# Mutations in a minibinder against a bacterial carbonic anhydrase

A histidine on a surface loop marks this site on a bacterial carbonic anhydrase, an enzyme that interconverts carbon dioxide and bicarbonate. The binder modelled against it was a helical minibinder of 66 residues. All structures and outcomes described here were computed predictions rather than measurements, and real binding may differ.

Target sequence: MSKVPGIDRLLANNKAWAEETERTKPGFFSHLAEQQSPGYLWIGCADSRVPANEIVGLEPGEVFVHRNVANQVHHADMNCLSVLQYAIDVLKVEHIIVCGHYGCGGVRAALQDARLGVTEYWIRPVRDICECHRHELDMLPSEPARVDRLCELNVMQQVRNLCRSPVIQDAWQRGQQLEIHSWVYGLTDGLVRTLGPVVAGLKSLDEFGASYLMRGAAF

Starting binder sequence: PITTTDIDDLIRLADEAIERGDAERGKLVFKALQKRLVSTIDERDRERIDRAMNRVDLFEVAVKAQ

Predicted structure:
Amino acid sequence: MSKVPGIDRLLANNKAWAEETERTKPGFFSHLAEQQSPGYLWIGCADSRVPANEIVGLEPGEVFVHRNVANQVHHADMNCLSVLQYAIDVLKVEHIIVCGHYGCGGVRAALQDARLGVTEYWIRPVRDICECHRHELDMLPSEPARVDRLCELNVMQQVRNLCRSPVIQDAWQRGQQLEIHSWVYGLTDGLVRTLGPVVAGLKSLDEFGASYLMRGAAF
Amino acid sequence: PITTTDIDDLIRLADEAIERGDAERGKLVFKALQKRLVSTIDERDRERIDRAMNRVDLFEVAVKAQ
Repeated sequence: MSKVPGIDRLLANNKAWAEETERTKPGFFSHLAEQQSPGYLWIGCADSRVPANEIVGLEPGEVFVHRNVANQVHHADMNCLSVLQYAIDVLKVEHIIVCGHYGCGGVRAALQDARLGVTEYWIRPVRDICECHRHELDMLPSEPARVDRLCELNVMQQVRNLCRSPVIQDAWQRGQQLEIHSWVYGLTDGLVRTLGPVVAGLKSLDEFGASYLMRGAAF
Repeated sequence: PITTTDIDDLIRLADEAIERGDAERGKLVFKALQKRLVSTIDERDRERIDRAMNRVDLFEVAVKAQ
């Protein structure tokens, strides 16, 4: 017997949801179809427990969302870079949020040097972060503590990669209002924590770099 | 200054900067790699450039942690 609802149940759920939404909010879908002007780009983990809109209380159309295993921002990843360029140049978001989460399976796999096929290649930069910070990580008292710290270091490195991208640097250079946020979400309490100062330009990127070397919040 | 645009040369220069502990050279090579990436469409070459940029950047972080 299948452990999940059959796919026809999901279609029925969708129909019921759409009918109820239109009944209680007449015109919701036609209005939504006319415009998209989100103020935020969310770059988060693909983990099914980390849904952006619900965590931050935003409606459809209010946040532009990109998700991948371990919330990576690779220098060469055309998928993430295309989302980034569209959010900045077309949608003109004012905030970009890189949000990781504690207990991330991709981060754990990188810490454990696990064999995962193509995913192993995808998370290799997390392994590199682990090796760069090996001394700090080895001083922590348990593997869960090491995983959680690596989750934080990973978010901060992805924010660094994001901020050094030509798309973001060009936006700041032309005076576009754009803030980059480093967040980590707690699966056990549902709370977001900030990991460093907001990055709003090339000047603040240097300050962010300094806070990256310290545990926890801002410098 | 970094004048080459050859991917193998840029990767070698990145690794040399790391080996010598030359953070300022590393910054220059990082920018040259980033510029080269803009015109690189081959997936294997893009991955090689990405990994070299990551190594140089992590080296810079480690030096600043001193």

In the starting model, the binder's second and third helices lay against the target loop bearing that histidine, H75, and its neighbor A76. The third helix continued along a helical face of the target that included D128, I129, C132, R160, R164 and L213. Each round tested one binder mutation against the parent, meaning the best design up to that point.

1. F30Q put a polar amide in place of a helix 2 phenylalanine that rested against the target's H75 and R164. Computed binding went down sharply, and the starting design remained the parent. The variant could not be placed reliably on the target. The ring probably supplied a broad, flat surface for the histidine and arginine, which a flexible glutamine could not provide.

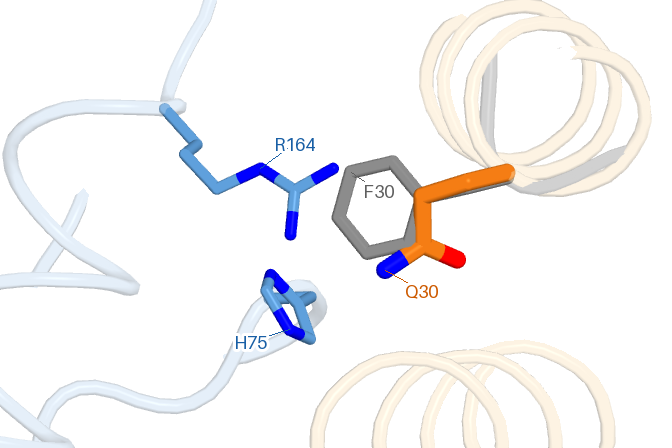
F30Q is overlaid on the parent's pose near target H75 and R164, with the old side chain gray, the new one orange and target residues blue. Throughout, dashed lines are the polar contacts of just the one model drawn; the text counts only contacts that most of the models share.

2. D50K reversed the charge of a helix 3 aspartate that sat against target H75 and A76 and hydrogen-bonded to the A76 backbone. The calculation strongly disfavored it, and it was dropped. No dependable bound arrangement emerged. A short carboxylate can accept hydrogen bonds from backbone NH groups, whereas lysine is a donor and was probably too long for the space.

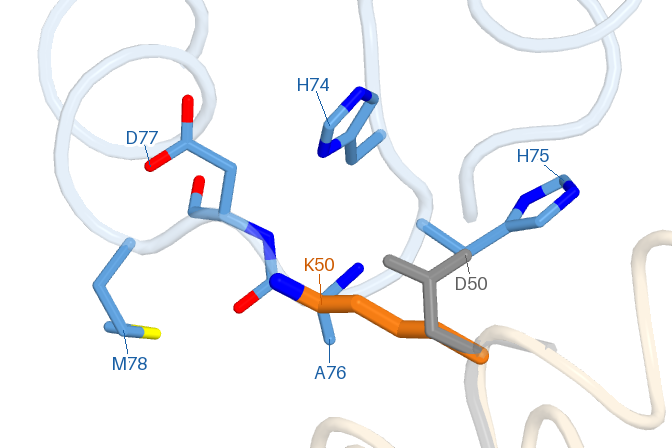
D50K is laid onto the parent's pose beside target residues H74 through M78.

3. L58A trimmed a helix 3 leucine that nestled against the target's D128, I129 and C132. The predicted effect was negative, so leucine stayed. The variant's position on the target was uncertain, but a lone methyl group would likely leave this largely nonpolar patch underfilled.

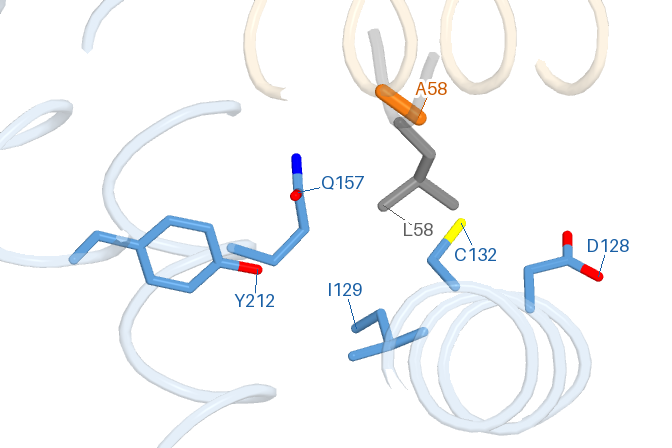
L58A is shown with target D128, I129, C132, Q157 and Y212.

4. E47L exchanged a helix 3 glutamate, which had no consistent contact with the target, for leucine. The variant outperformed the starting design in silico and became the parent. Leucine made no lasting contact either, although farther along the helix the binder's K64 now leaned on target L213. The contacts do not clearly explain the gain, to which leucine's tendency to form helices may have contributed.

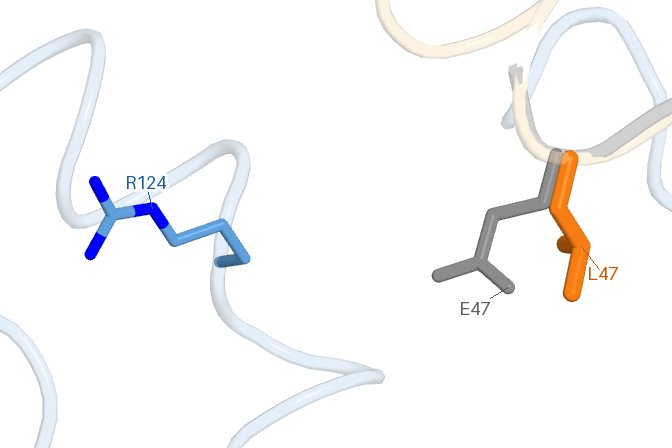
E47L is shown with target R124.

5. K64A shortened that helix 3 lysine, which lay against target L213. Computed binding went up, and the mutation was carried forward alongside E47L. Alanine only grazed L213, so better packing there was an unlikely cause. In the starting model the lysine had been near target R160, and removing a positive charge from that neighborhood may have helped.

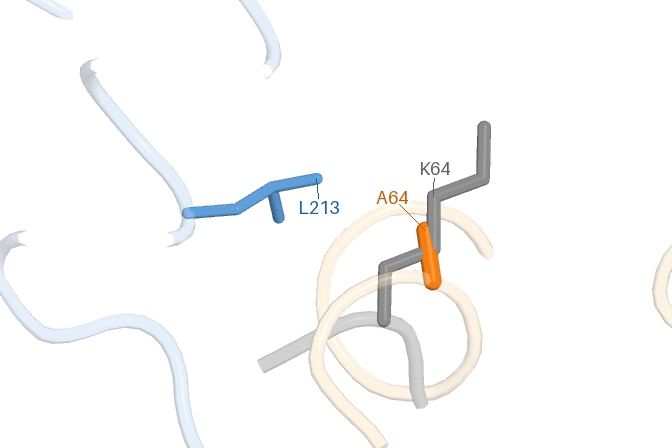
K64A appears beside target L213.

6. R46I replaced a helix 3 arginine that hydrogen-bonded to the backbone of target A76 and lay along A76 and M78. It was predicted to weaken binding greatly and was not kept. Isoleucine retained only a glancing contact with A76. Shorter, branched and nonpolar, it could not donate the hydrogen bond and apparently lacked the reach to cover M78.

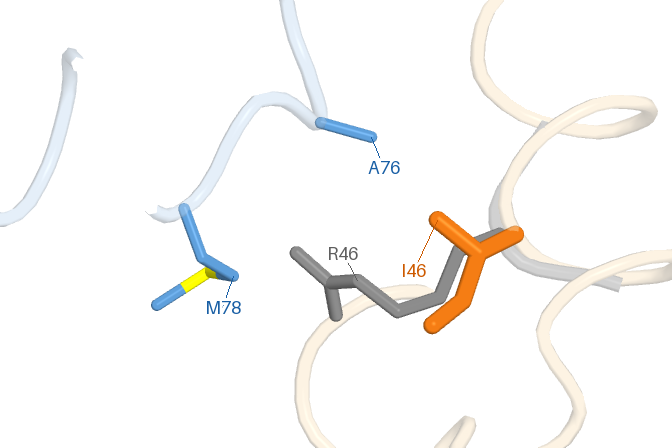
R46I is drawn with target A76 and M78.

7. K31R swapped one positive side chain for another at a helix 2 position with no regular partner on the target. Computed binding was essentially unchanged, and the parent kept lysine. The arginine just brushed target R164, while the binder's L47 picked up contact with target Y121. Additional contacts in a model need not bring a net gain.

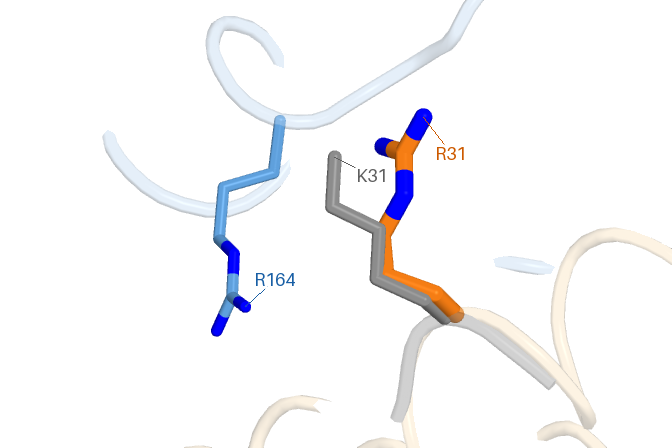
K31R is shown near target R164.

8. V61F enlarged a helix 3 valine that touched the target's R160, Y212 and L213. This variant underperformed the parent in silico and was set aside. Phenylalanine met the same residues, so the extra bulk brought no new partners. Valine may already have filled the available space, leaving the ring an awkward fit.

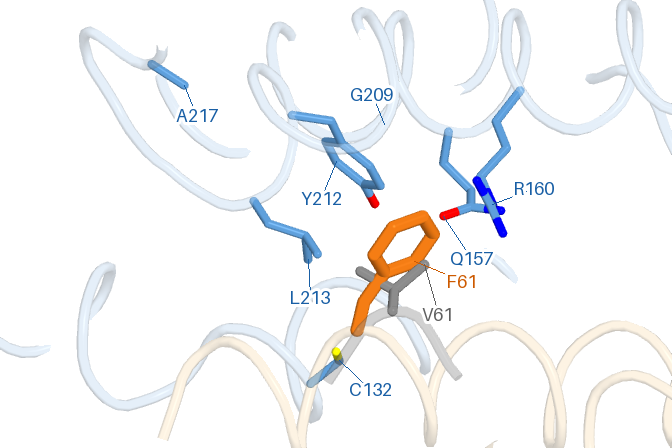
V61F is shown among target residues including R160, Y212 and L213.

9. K27E turned a helix 2 lysine that had no persistent target contact into an acid. The predicted effect was positive, and K27E joined E47L and K64A in the parent. The glutamate formed a salt bridge with target R164. Meanwhile, the binder's K31 now lay near that like-charged arginine, and its E60 lost a salt bridge to target R160. The new charge pairing presumably outweighed those costs.

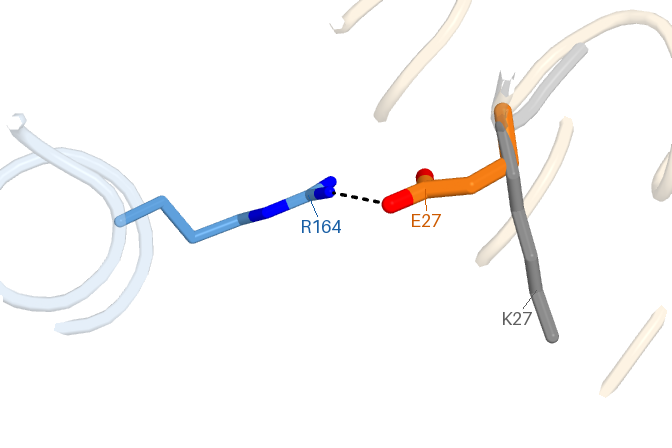
K27E is drawn with target R164.

10. V38Q introduced an amide in place of a helix 2 valine that did not steadily engage the target. The calculation was indifferent, so valine remained. Glutamine made only faint contact with target P166, and the binder's R51 lost both its hydrogen bond to the target's Y121 backbone and its packing against P125. Position 38 seemed too peripheral to matter much.

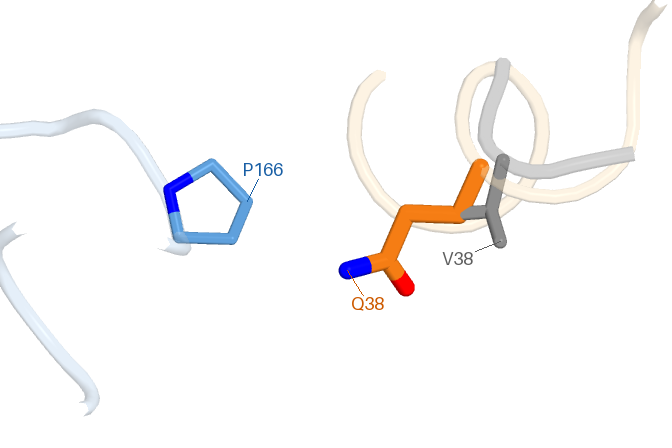
V38Q appears with target P166.

11. K31R was tried again, now in the parent containing E27, where the binder's K31 sat close to the positive charge of target R164. Predicted binding stayed about level, and the mutation was not adopted. Arginine preserved the like-charge pairing, which probably explains the lack of effect. As in the preceding round, the binder's R51 let go of target Y121 and P125 at no evident cost, suggesting that those contacts contributed little.

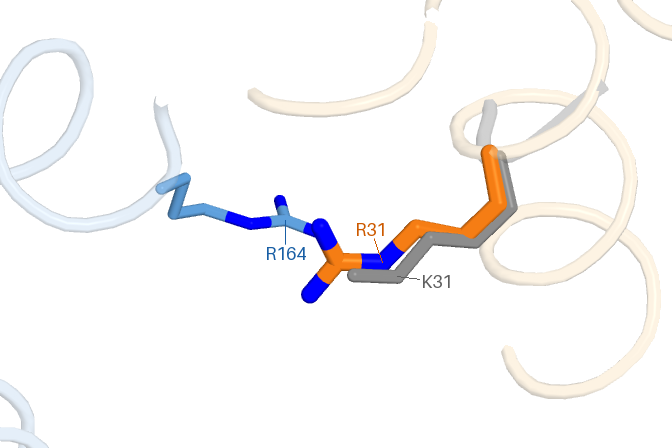
K31R is shown in the E27-containing binder, together with target R164.

12. E60Y substituted tyrosine for a helix 3 glutamate that formed a salt bridge with target R164. Computed binding went down, leaving the parent as it was. The tyrosine lay against target R160, but the salt bridge was gone and the binder's V61 no longer touched R160. Aromatic packing appeared to be a poor trade for a negative charge beside these arginines.

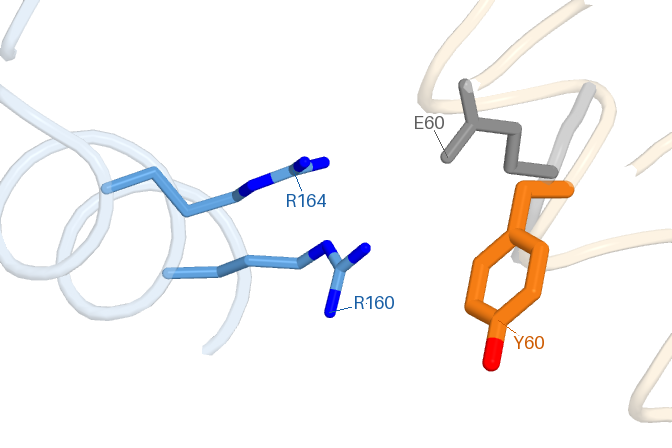
E60Y is drawn with target R160 and R164.

13. F30L placed an aliphatic side chain where the helix 2 phenylalanine contacted target H75 and R164. The predicted effect was strongly negative, and phenylalanine was retained. Leucine reached R164 but not H75. The binder's N54 switched its hydrogen bond from target D128 to H75, and its K31 was no longer near R164. Together with F30Q, this suggested that the position needed the size and flat face of a ring, beyond simple hydrophobicity.

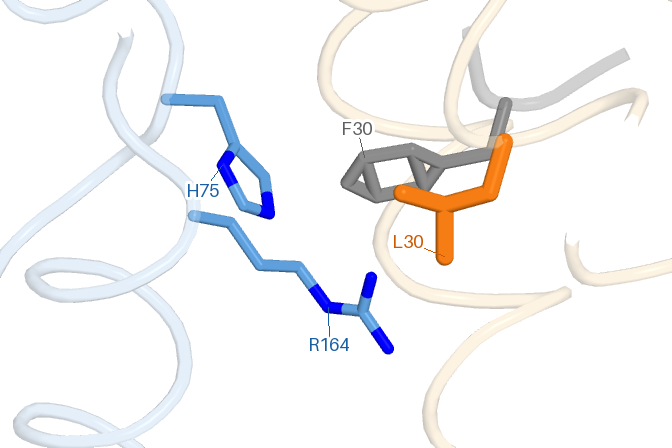
F30L is shown with target H75 and R164.

14. F59D put a small acid in place of a helix 3 phenylalanine that rested on target F219. The variant underperformed by a wide margin in silico and was discarded. Aspartate found no stable partner, and the binder's L58 lost contact with target Q157. Binder E60 regained its salt bridge to target R160 and binder K31 moved away from target R164, but neither change compensated. The likely cause was the replacement of aromatic packing with a charge beside a nonpolar ring.

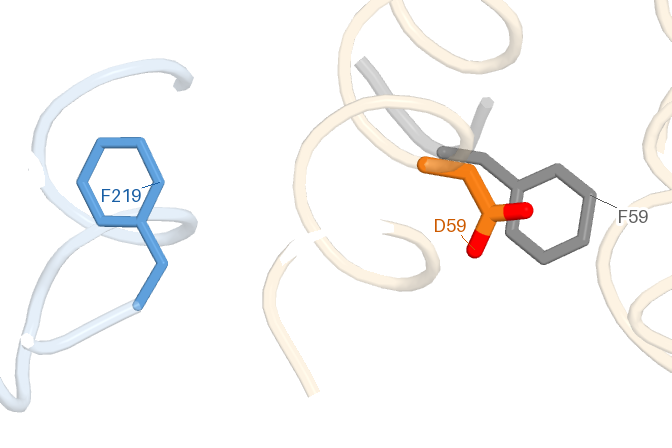
F59D appears beside target F219.

15. Q34V changed a helix 2 glutamine that hydrogen-bonded to the backbone of target R164 and pressed against P166. It was heavily disfavored by the calculation, so glutamine stayed. The prediction did not settle on a bound position. Valine has no polar group to offer the backbone and was probably too short to span the gap, and its branching is also less suited to a helix.

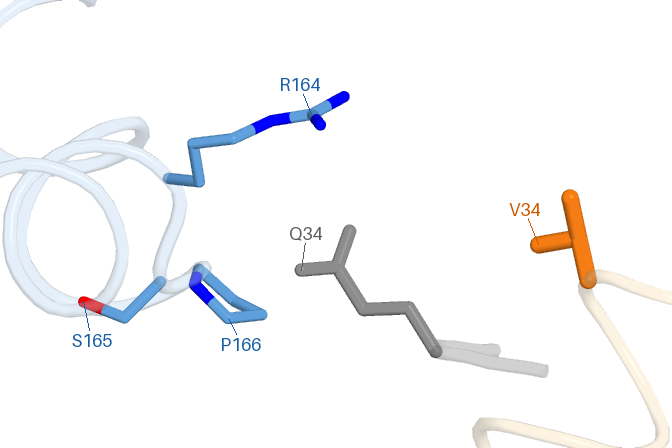
Q34V is superimposed on the parent's pose near target R164, S165 and P166.

16. M53V shortened a helix 3 methionine that lay against target H75. Computed binding went down steeply, and the parent was unchanged. Valine still touched H75, so the contacts alone do not account for the loss. Flexible methionine may have fitted around the histidine more closely, or valine may have destabilized the helix.

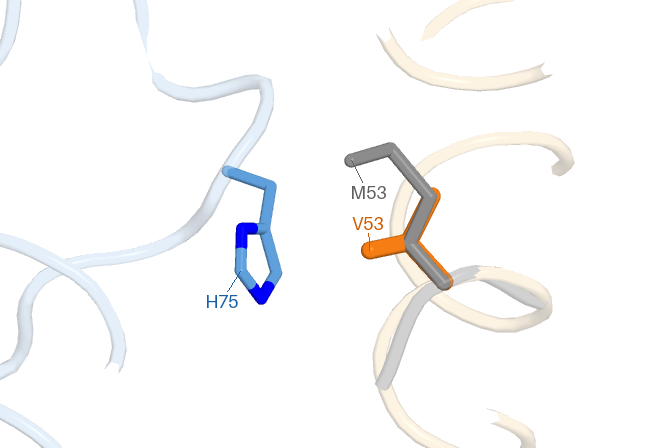
M53V is drawn with target H75.

17. N54I made a nonpolar residue of the helix 3 asparagine that hydrogen-bonded to target D128. The mutation was predicted to weaken binding severely and was rejected. No trustworthy placement of the variant was obtained. Isoleucine cannot donate a side-chain hydrogen bond, and it would probably have crowded the target's carboxylate while leaving it without a partner.

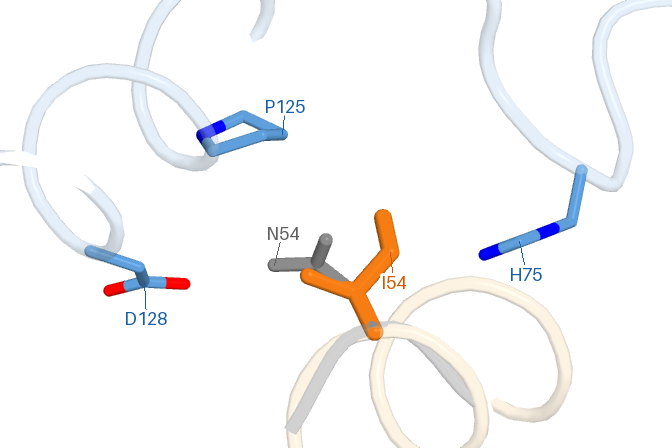
N54I is laid onto the parent's pose with target H75, P125 and D128.

The best design overall was the parent established in round 9, carrying E47L, K64A and K27E. It far outperformed the starting design in silico, and its interface was predicted with confidence.

Final binder sequence: PITTTDIDDLIRLADEAIERGDAERGELVFKALQKRLVSTIDERDRLRIDRAMNRVDLFEVAVAAQ

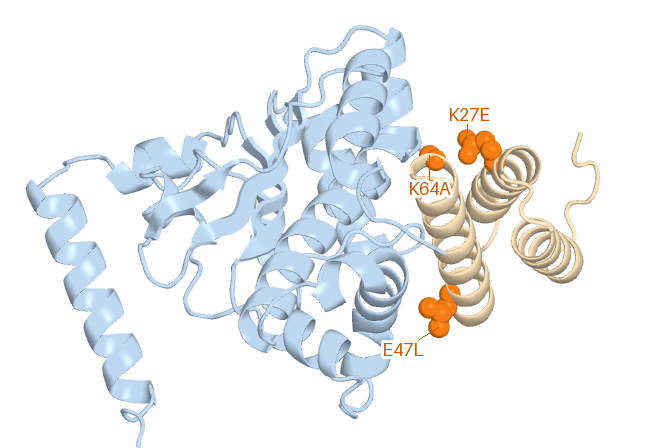
The whole final complex is shown with the target pale blue, the binder pale orange and the side chains that differ from the start as orange spheres.

Around the target's H75 and A76, the predictions favored a close fit in both shape and hydrogen bonding. On the binder, that meant an aromatic F30 and a long, flexible M53 against the histidine, with a short acid at D50 and a far-reaching donor at R46 to engage the loop backbone. Nearby, they favored amides at binder Q34 and N54, bonded to the target's R164 backbone and to D128, respectively. Every replacement tried at these positions carried a large predicted cost.

Near the target's R160 and R164, the calculation favored acidic binder residues at positions 27 and 60, and alanine over lysine at 64. Binder D57 paired with both arginines in the model, though it was never varied. For nonpolar packing, the preferred binder residues were L58 against target I129 and C132, an aromatic F59 against target F219, and a compact V61 against target L213. Leucine was also favored over glutamate at binder position 47, without a clear structural explanation.

The predictions argued against putting valine or isoleucine in place of the binder's hydrogen-bonding side chains at 34, 46 and 54, or valine in place of M53. They also disfavored losing the ring at 30 or 59, giving up the acid at 50 or 60, shrinking L58 and enlarging V61. Binder positions 31 and 38 tolerated the substitutions tried, with no predicted benefit.